The nanobody covers a mixed surface on a DUF4123 domain-containing protein from Hyphomicrobiales. A largely nonpolar helical stretch lies at its centre, with strand and loop residues alongside and charged side chains around the rim.

Target sequence: MNDTQAAEPIYAVVDTAQNPRLYGLVQSCSQAMCLFFGNVAEPLNRAAPYLVRIDRQEPLYKAWVEEGSDRNWGIFIRSGLPIEQLARRLRHFLQARLPDGMIVQFRFYDPRVFNAFIVTCSADELSAWFSGVAAYIVQRQGEPGYFDYGLHGGGLHDAGRPLQRLPG

Starting nanobody: QVQLQESGGGLVQAGGSLRLSCAASGTTSNILVMGWYRQAPGKEREFVATIFSDGTTRYADSVKGRFTISRDNAKNTVYLQMNSLKPEDTAVYYCAVRLRDSYGGLYWGQGTQVTVSS

Residues are numbered sequentially along each chain, without an antibody numbering scheme. Every statement about binding rests on a computed assessment of a modelled structure, and nothing here is measured.

At the start, the binder's framework residues Tyr37 and Phe47 rest on target Ala116 and Val119. CDR1 and CDR2 cover target Val119 to Ser122, while CDR3 reaches target Pro99, Ala116, Phe117, Thr120 and Glu125. Each candidate is built on the baseline, the best design so far, and compared with it. Mutated positions always belong to the binder.

The first candidate changes Gly104 to Pro in CDR3, where the glycine only grazes target Phe106 and Phe117. The mutation is predicted to boost binding, and it enters the baseline. Proline packs against both aromatic rings, and binder Tyr103 and Trp108 gain contacts with target Val104 and Ala116, although binder Leu99 leaves target Pro99. The proline ring probably helps by adding nonpolar surface while stiffening the loop.

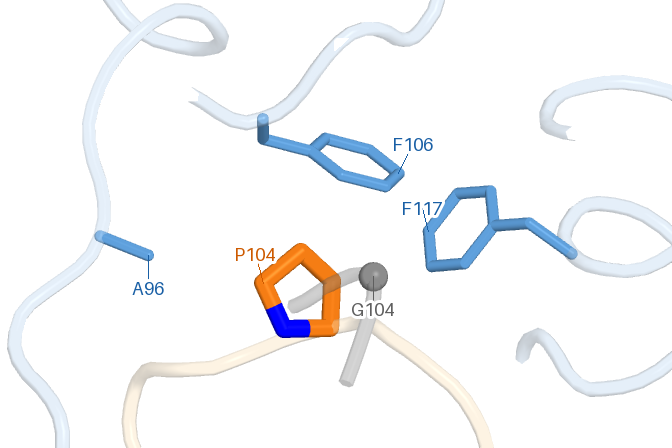
Gly104 to Pro beside target Ala96, Phe106 and Phe117, with the old side chain in gray, the new one in orange and target residues in blue. These views use one predicted model apiece and draw its polar contacts as dashes; the description keeps to bonds found in a majority of the models.

Leu106 to Phe alters a CDR3 residue that rests on target Ala116. Predicted binding is sharply diminished, so leucine stays. The phenylalanine reaches target Phe117 and Thr120 as well as Ala116, while binder Trp108 loses its contact with that alanine. The ring may shift its neighbours, but the contacts do not explain so large a drop.

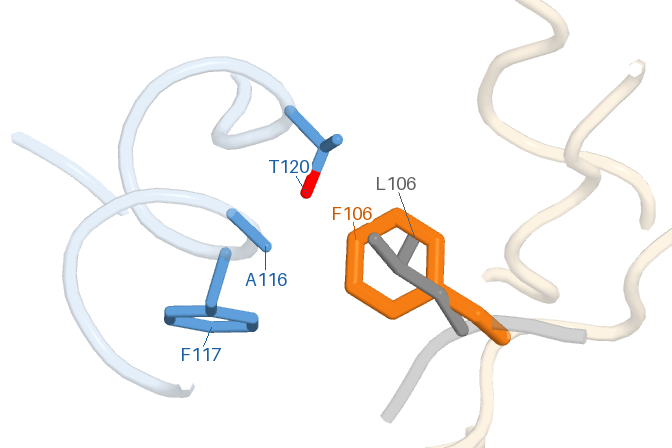
Leu106 to Phe with target Ala116, Phe117 and Thr120.

Leu32 to Arg in CDR1 comes paired with Thr50 to Arg in CDR2. The leucine brushes target Glu125, and the threonine brushes target Val119 and Thr120. Together the mutations are predicted to diminish binding greatly, and both are dropped. Arg32 forms a salt bridge with target Glu125 and a hydrogen bond to Ser122, and Arg50 bonds to the target's Val119 backbone. However, binder Phe52 and Arg58 lose packing on target Cys121 and Val119. Crowding is plausible, though neither arginine can be singled out.

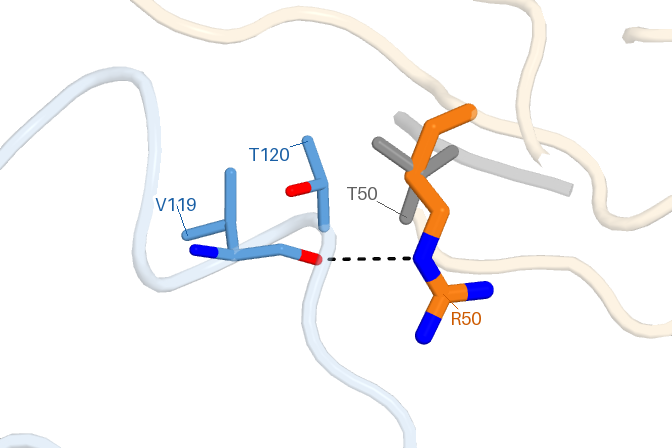
Thr50 to Arg near target Val119 and Thr120.

Another pair combines Leu32 to Ile, at the fringe of target Glu125, with Pro104 to Ile, which replaces the ring lying on target Phe106 and Phe117. The prediction is for much diminished binding, and the baseline stands. Ile32 remains as peripheral as leucine. Ile104 trades the aromatic partners for target Ala96, Leu98 and Val104, and binder Tyr103 loses its contact with that valine. A rearranged CDR3 is the likelier cause, although the mutations are not separated.

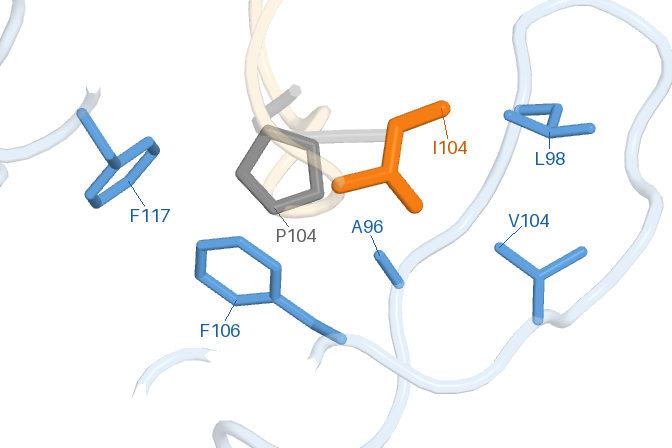
Pro104 to Ile among target Ala96, Leu98, Val104, Phe106 and Phe117.

Ser29 to Phe and Phe52 to Leu arrive together. The CDR1 serine has no consistent partner, while the CDR2 phenylalanine lies across target Thr120, Cys121 and Ser122. This candidate is predicted to boost binding and becomes the baseline, carrying both mutations forward. Phe29 also lacks a consistent partner here, and Leu52 keeps only target Ser122. A smaller residue may sit more easily against this polar stretch, but the contacts neither explain the gain nor assign it to one mutation.

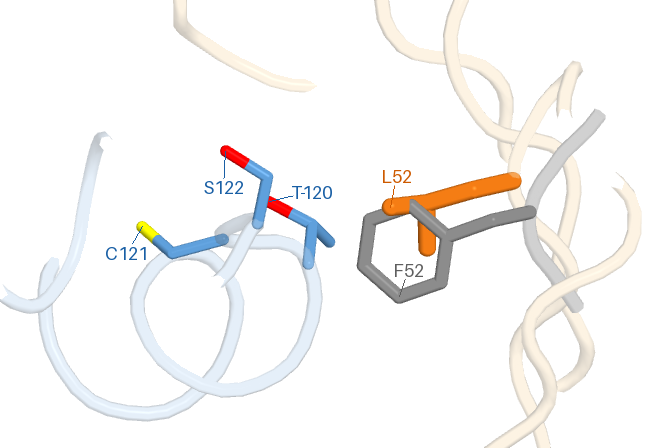
Phe52 to Leu against target Thr120, Cys121 and Ser122.

The next candidate makes two CDR3 mutations, Arg98 to Tyr and Pro104 to Thr. The arginine packs on target Phe117, hydrogen-bonds to the backbone and side chain of Thr120, and forms a salt bridge with Glu125. The proline now contacts target Ala96, Phe106 and Phe117. Binding is predicted to diminish steeply, and neither mutation is kept. The model finds no reliable placement for the binder. Losing the charged network, the rigid ring or both could be responsible.

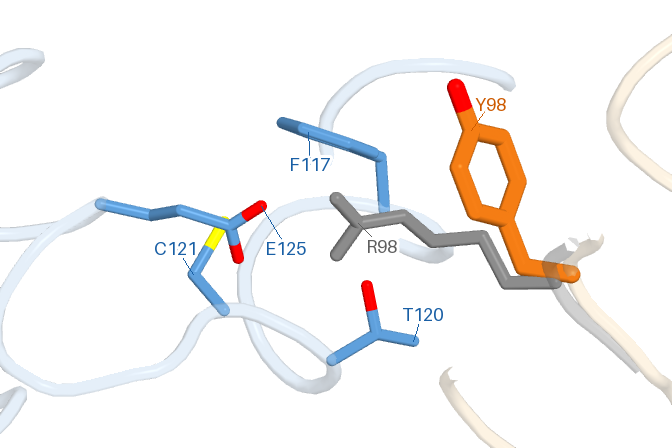
Arg98 to Tyr, overlaid on the baseline pose, with target Phe117, Thr120, Cys121 and Glu125.

Tyr103 to Gly removes a CDR3 side chain that lies on target Leu98, Val104 and Phe106. Predicted binding is essentially unchanged, and the baseline keeps tyrosine. Glycine merely skims target Arg97, and some framework contacts disappear, including that of binder Tyr37 with target Val119. The aromatic packing appears dispensable, perhaps because glycine's backbone freedom compensates.

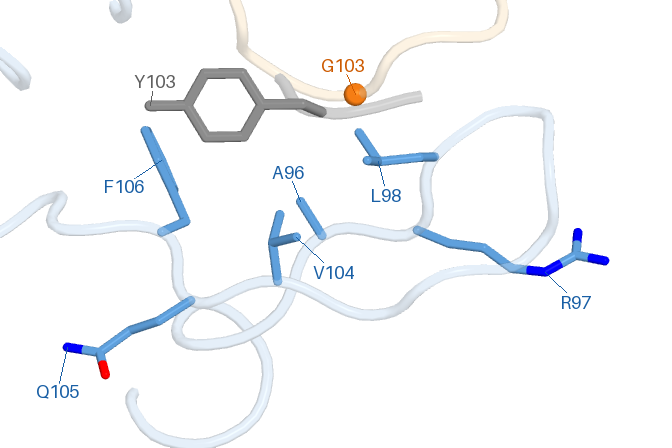
Tyr103 to Gly alongside target Ala96, Arg97, Leu98, Val104, Gln105 and Phe106.

Leu32 to Lys puts a positive charge where leucine makes glancing contact with target Glu125. It is predicted to leave binding about level and is not adopted. The lysine forms a salt bridge with that glutamate, and binder Tyr103 picks up target Ala96. An ion pair at an exposed edge may do little more than repay the cost of shedding water.

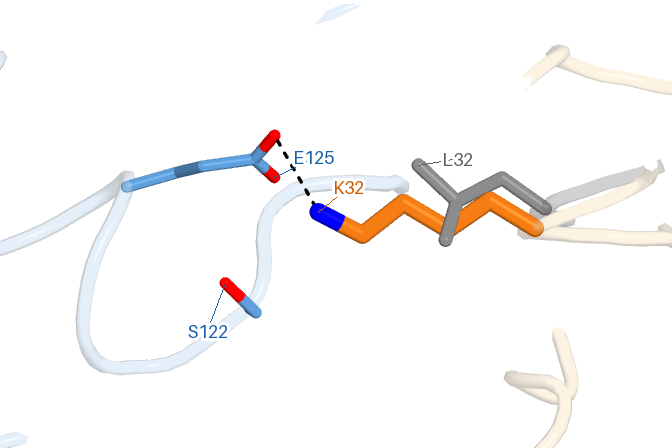
Leu32 to Lys near target Ser122 and Glu125.

Tyr103 to Ile returns to the ring covering target Leu98, Val104 and Phe106. This mutation is predicted to diminish binding, so tyrosine remains. Isoleucine retains only target Leu98. Since glycine is tolerated, lost packing alone is a poor explanation, and a side chain branched next to the backbone may instead strain the loop.

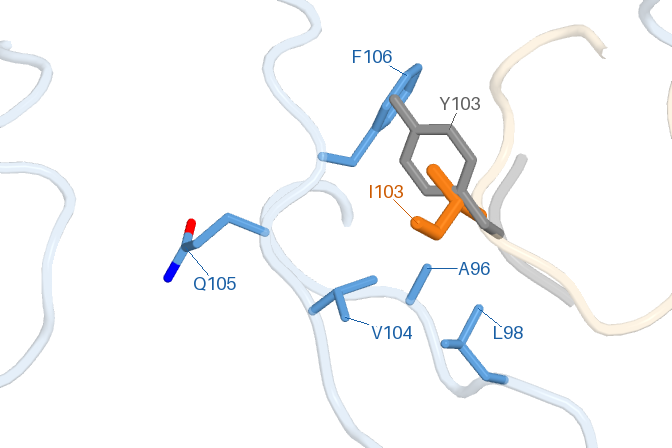
Tyr103 to Ile with target Ala96, Leu98, Val104, Gln105 and Phe106.

Further along CDR3, Gly105 to Val adds a side chain at a position that scarcely meets target Phe106. Predicted binding is heavily diminished, and the candidate is set aside. No dependable pose emerges, so there are no new contacts to read. Valine's branching may be incompatible with the backbone shape at this point.

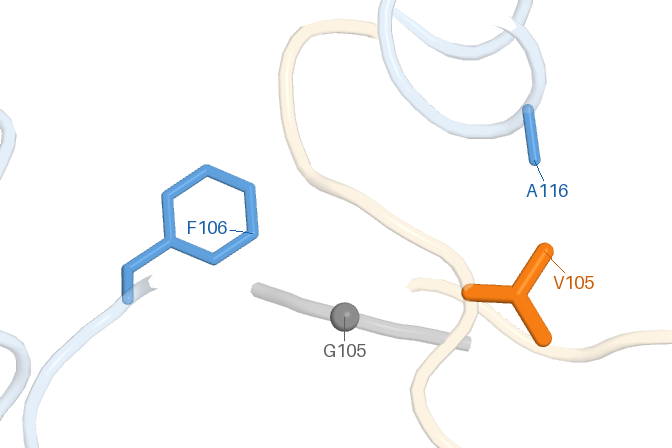
Gly105 to Val, overlaid on the baseline pose, near target Phe106 and Ala116.

Val33 to Ser changes a CDR1 residue packed against target Thr120. The model predicts a boost in binding, and serine joins the baseline. It still contacts that threonine, and binder Leu52 now does too, while binder Tyr37 lets go of target Val119 and binder Glu44 loses target Asn115 and Arg140. The smaller, polar side chain may suit the threonine and let CDR2 settle closer.

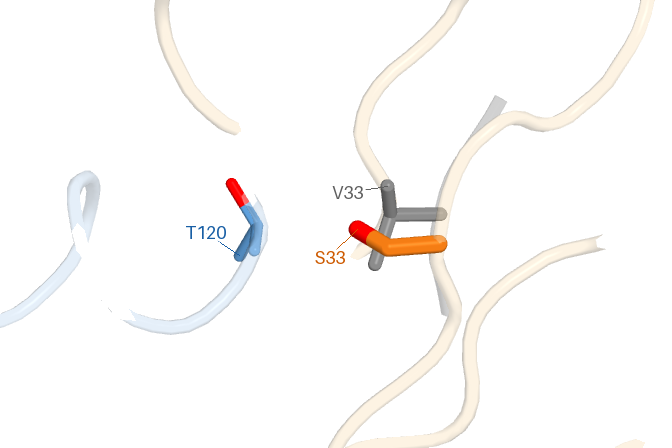
Val33 to Ser against target Thr120.

Gly105 to Tyr places an aromatic ring where glycine lightly touches target Phe106. Binding is predicted to hold steady, and the baseline retains glycine. Tyrosine packs on target Leu98 and Pro99, but binder Tyr103 and Leu106 lose target Val104 and Ala116, so gains and losses may cancel. Because this large residue is accommodated, valine's problem is more probably shape than size.

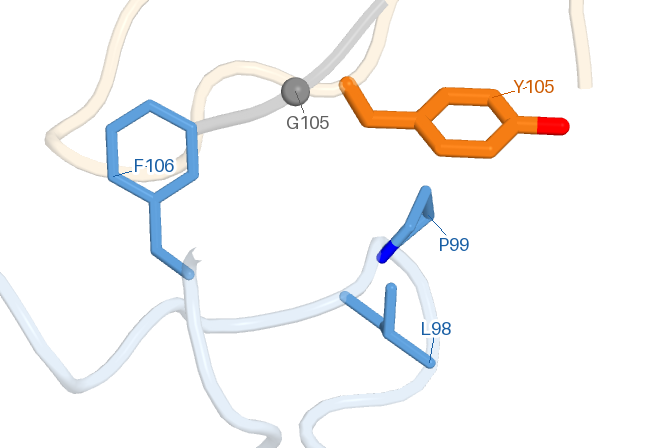
Gly105 to Tyr with target Leu98, Pro99 and Phe106.

Leu52 to Met is combined with Tyr103 to His. In the current baseline, the leucine contacts target Thr120 and the tyrosine contacts target Leu98 and Val104. The pair is predicted to diminish binding substantially and is discarded. Methionine spreads over target Thr120, Cys121 and Ser122, histidine keeps the tyrosine's partners, and binder Ser33 loses target Thr120. Methionine may displace the serine, or histidine may be too polar for its neighbours; this candidate cannot distinguish the two.

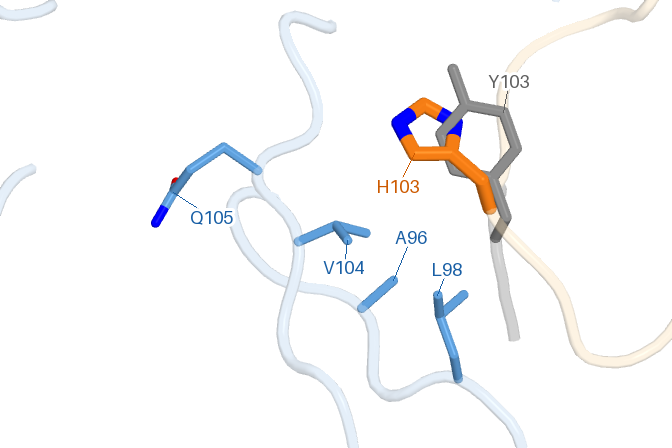
Tyr103 to His beside target Ala96, Leu98, Val104 and Gln105.

Arg58 to Phe replaces a CDR2 residue that packs on target Val119 and hydrogen-bonds to the backbone of Val119 and Cys121. Predicted binding is much the same, and the mutation is not carried forward. The binder adopts a different pose, however, with Phe58 on target Leu25, Ser28 and Pro59. The tie therefore does not show that arginine is expendable at the original site, where its backbone bonds may help fix the orientation.

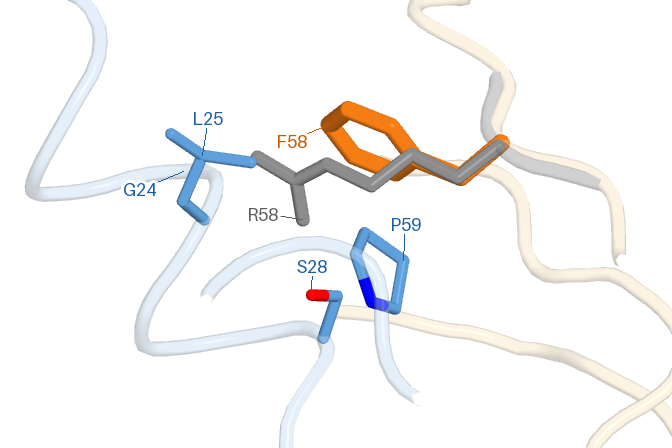
Arg58 to Phe, with the baseline binder overlaid on the candidate's pose, near target Gly24, Leu25, Ser28 and Pro59.

Leu106 to Phe is tried again, now on a baseline containing Phe29, Ser33 and Leu52, with the leucine still on target Ala116. This time the prediction shows no appreciable change in binding, and leucine stays. The ring again contacts target Ala116, Phe117 and Thr120. Smaller binder residues around that threonine may now leave it room, which suggests that its effect depends on the surrounding sequence.

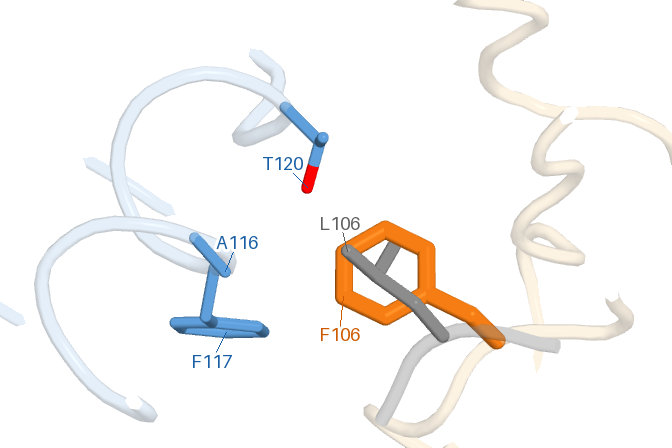
Leu106 to Phe in this background, with target Ala116, Phe117 and Thr120.

Arg58 to Ile and Arg98 to Tyr make up the next candidate. Arg58 bonds to the target backbone at Val119 and Cys121, while Arg98 engages target Phe117, Thr120 and Glu125. A severe drop in binding is predicted, and both arginines are retained. The binder cannot be placed with confidence. Isoleucine offers no side-chain hydrogen bonds and tyrosine no positive charge, but their separate costs are unknown.

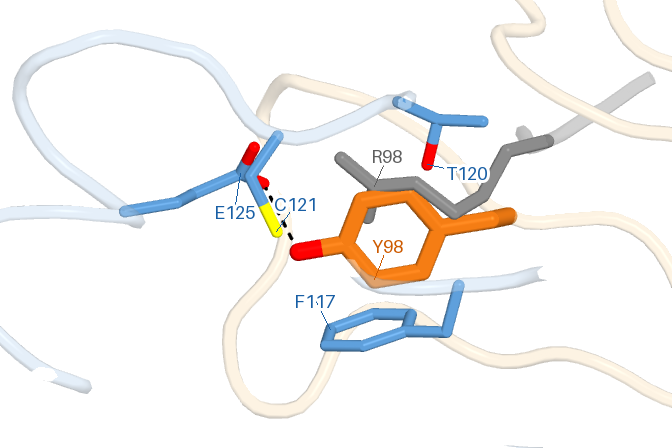
Arg98 to Tyr with target Phe117, Thr120, Cys121 and Glu125.

Arg98 to Trp changes only the arginine that ties together target Phe117, Thr120 and Glu125. On its own it is predicted to diminish binding drastically, leaving the baseline in place. Again there is no trustworthy pose. Tryptophan cannot form the salt bridge and is unlikely to match arginine's hydrogen bonds. With both tyrosine candidates, this points to Arg98 as an anchor.

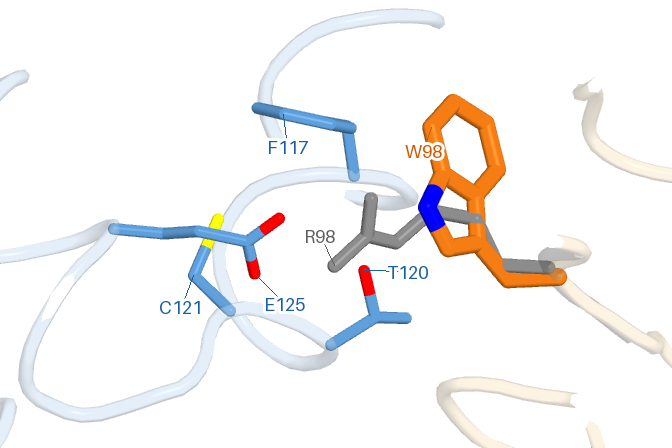
Arg98 to Trp, overlaid on the baseline pose, with target Phe117, Thr120, Cys121 and Glu125.

Leu106 to Ile reshapes the side chain resting on target Ala116. It is predicted neither to boost nor to diminish binding noticeably, and it is not kept. Isoleucine preserves the contact, and binder Leu32 picks up target Ser122. The small alanine seems to accept either aliphatic shape.

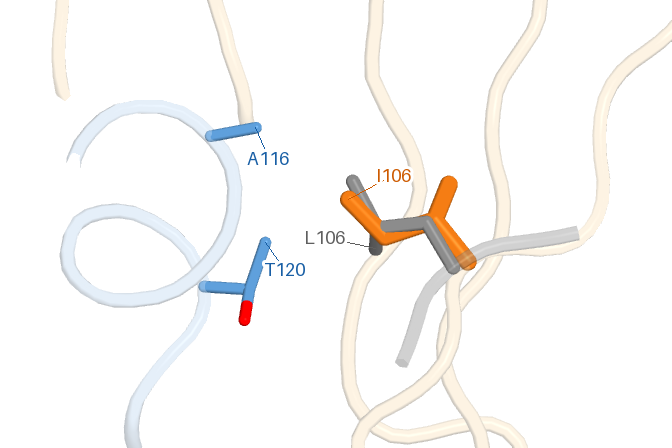
Leu106 to Ile near target Ala116 and Thr120.

The best design overall is the baseline reached with Val33 to Ser, which also carries Gly104 to Pro, Ser29 to Phe and Phe52 to Leu. It is predicted to bind far better than the start, and its interface is modelled with confidence. In this model, binder Phe29 does find a partner in target Pro99.

Final nanobody: QVQLQESGGGLVQAGGSLRLSCAASGTTFNILSMGWYRQAPGKEREFVATILSDGTTRYADSVKGRFTISRDNAKNTVYLQMNSLKPEDTAVYYCAVRLRDSYPGLYWGQGTQVTVSS

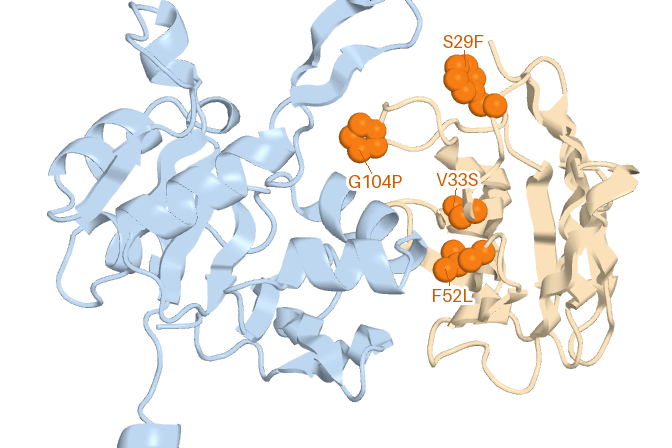
The whole final complex, with the target in pale blue, the binder in pale orange and side chains that differ from the start as orange spheres.

The predictions favor a binder centred on the target's Ala116 to Glu125 stretch. The clearest preference is for arginine at binder position 98, combining packing on target Phe117 with polar bonds to Thr120 and Glu125. Binder Arg58 bonds to the neighbouring target backbone, while the unvaried Tyr37 and Phe47 cover target Ala116 and Val119. Around target Thr120, modest side chains are favored: serine at binder position 33 and leucine at 52, although the leucine's benefit is seen only together with Phe29. In CDR3, proline at 104 suits the nonpolar patch around target Phe106, and leucine or isoleucine at 106 suffices for target Ala116.

The predictions argue against aromatic replacements for binder Arg98, isoleucine at 103, valine at 105, and arginines at 32 and 50 together. Phenylalanine at 58 risks a different pose, and at 106 it is neutral at best. An extra salt bridge from position 32 or a larger nonpolar side chain at 105 brings no predicted benefit.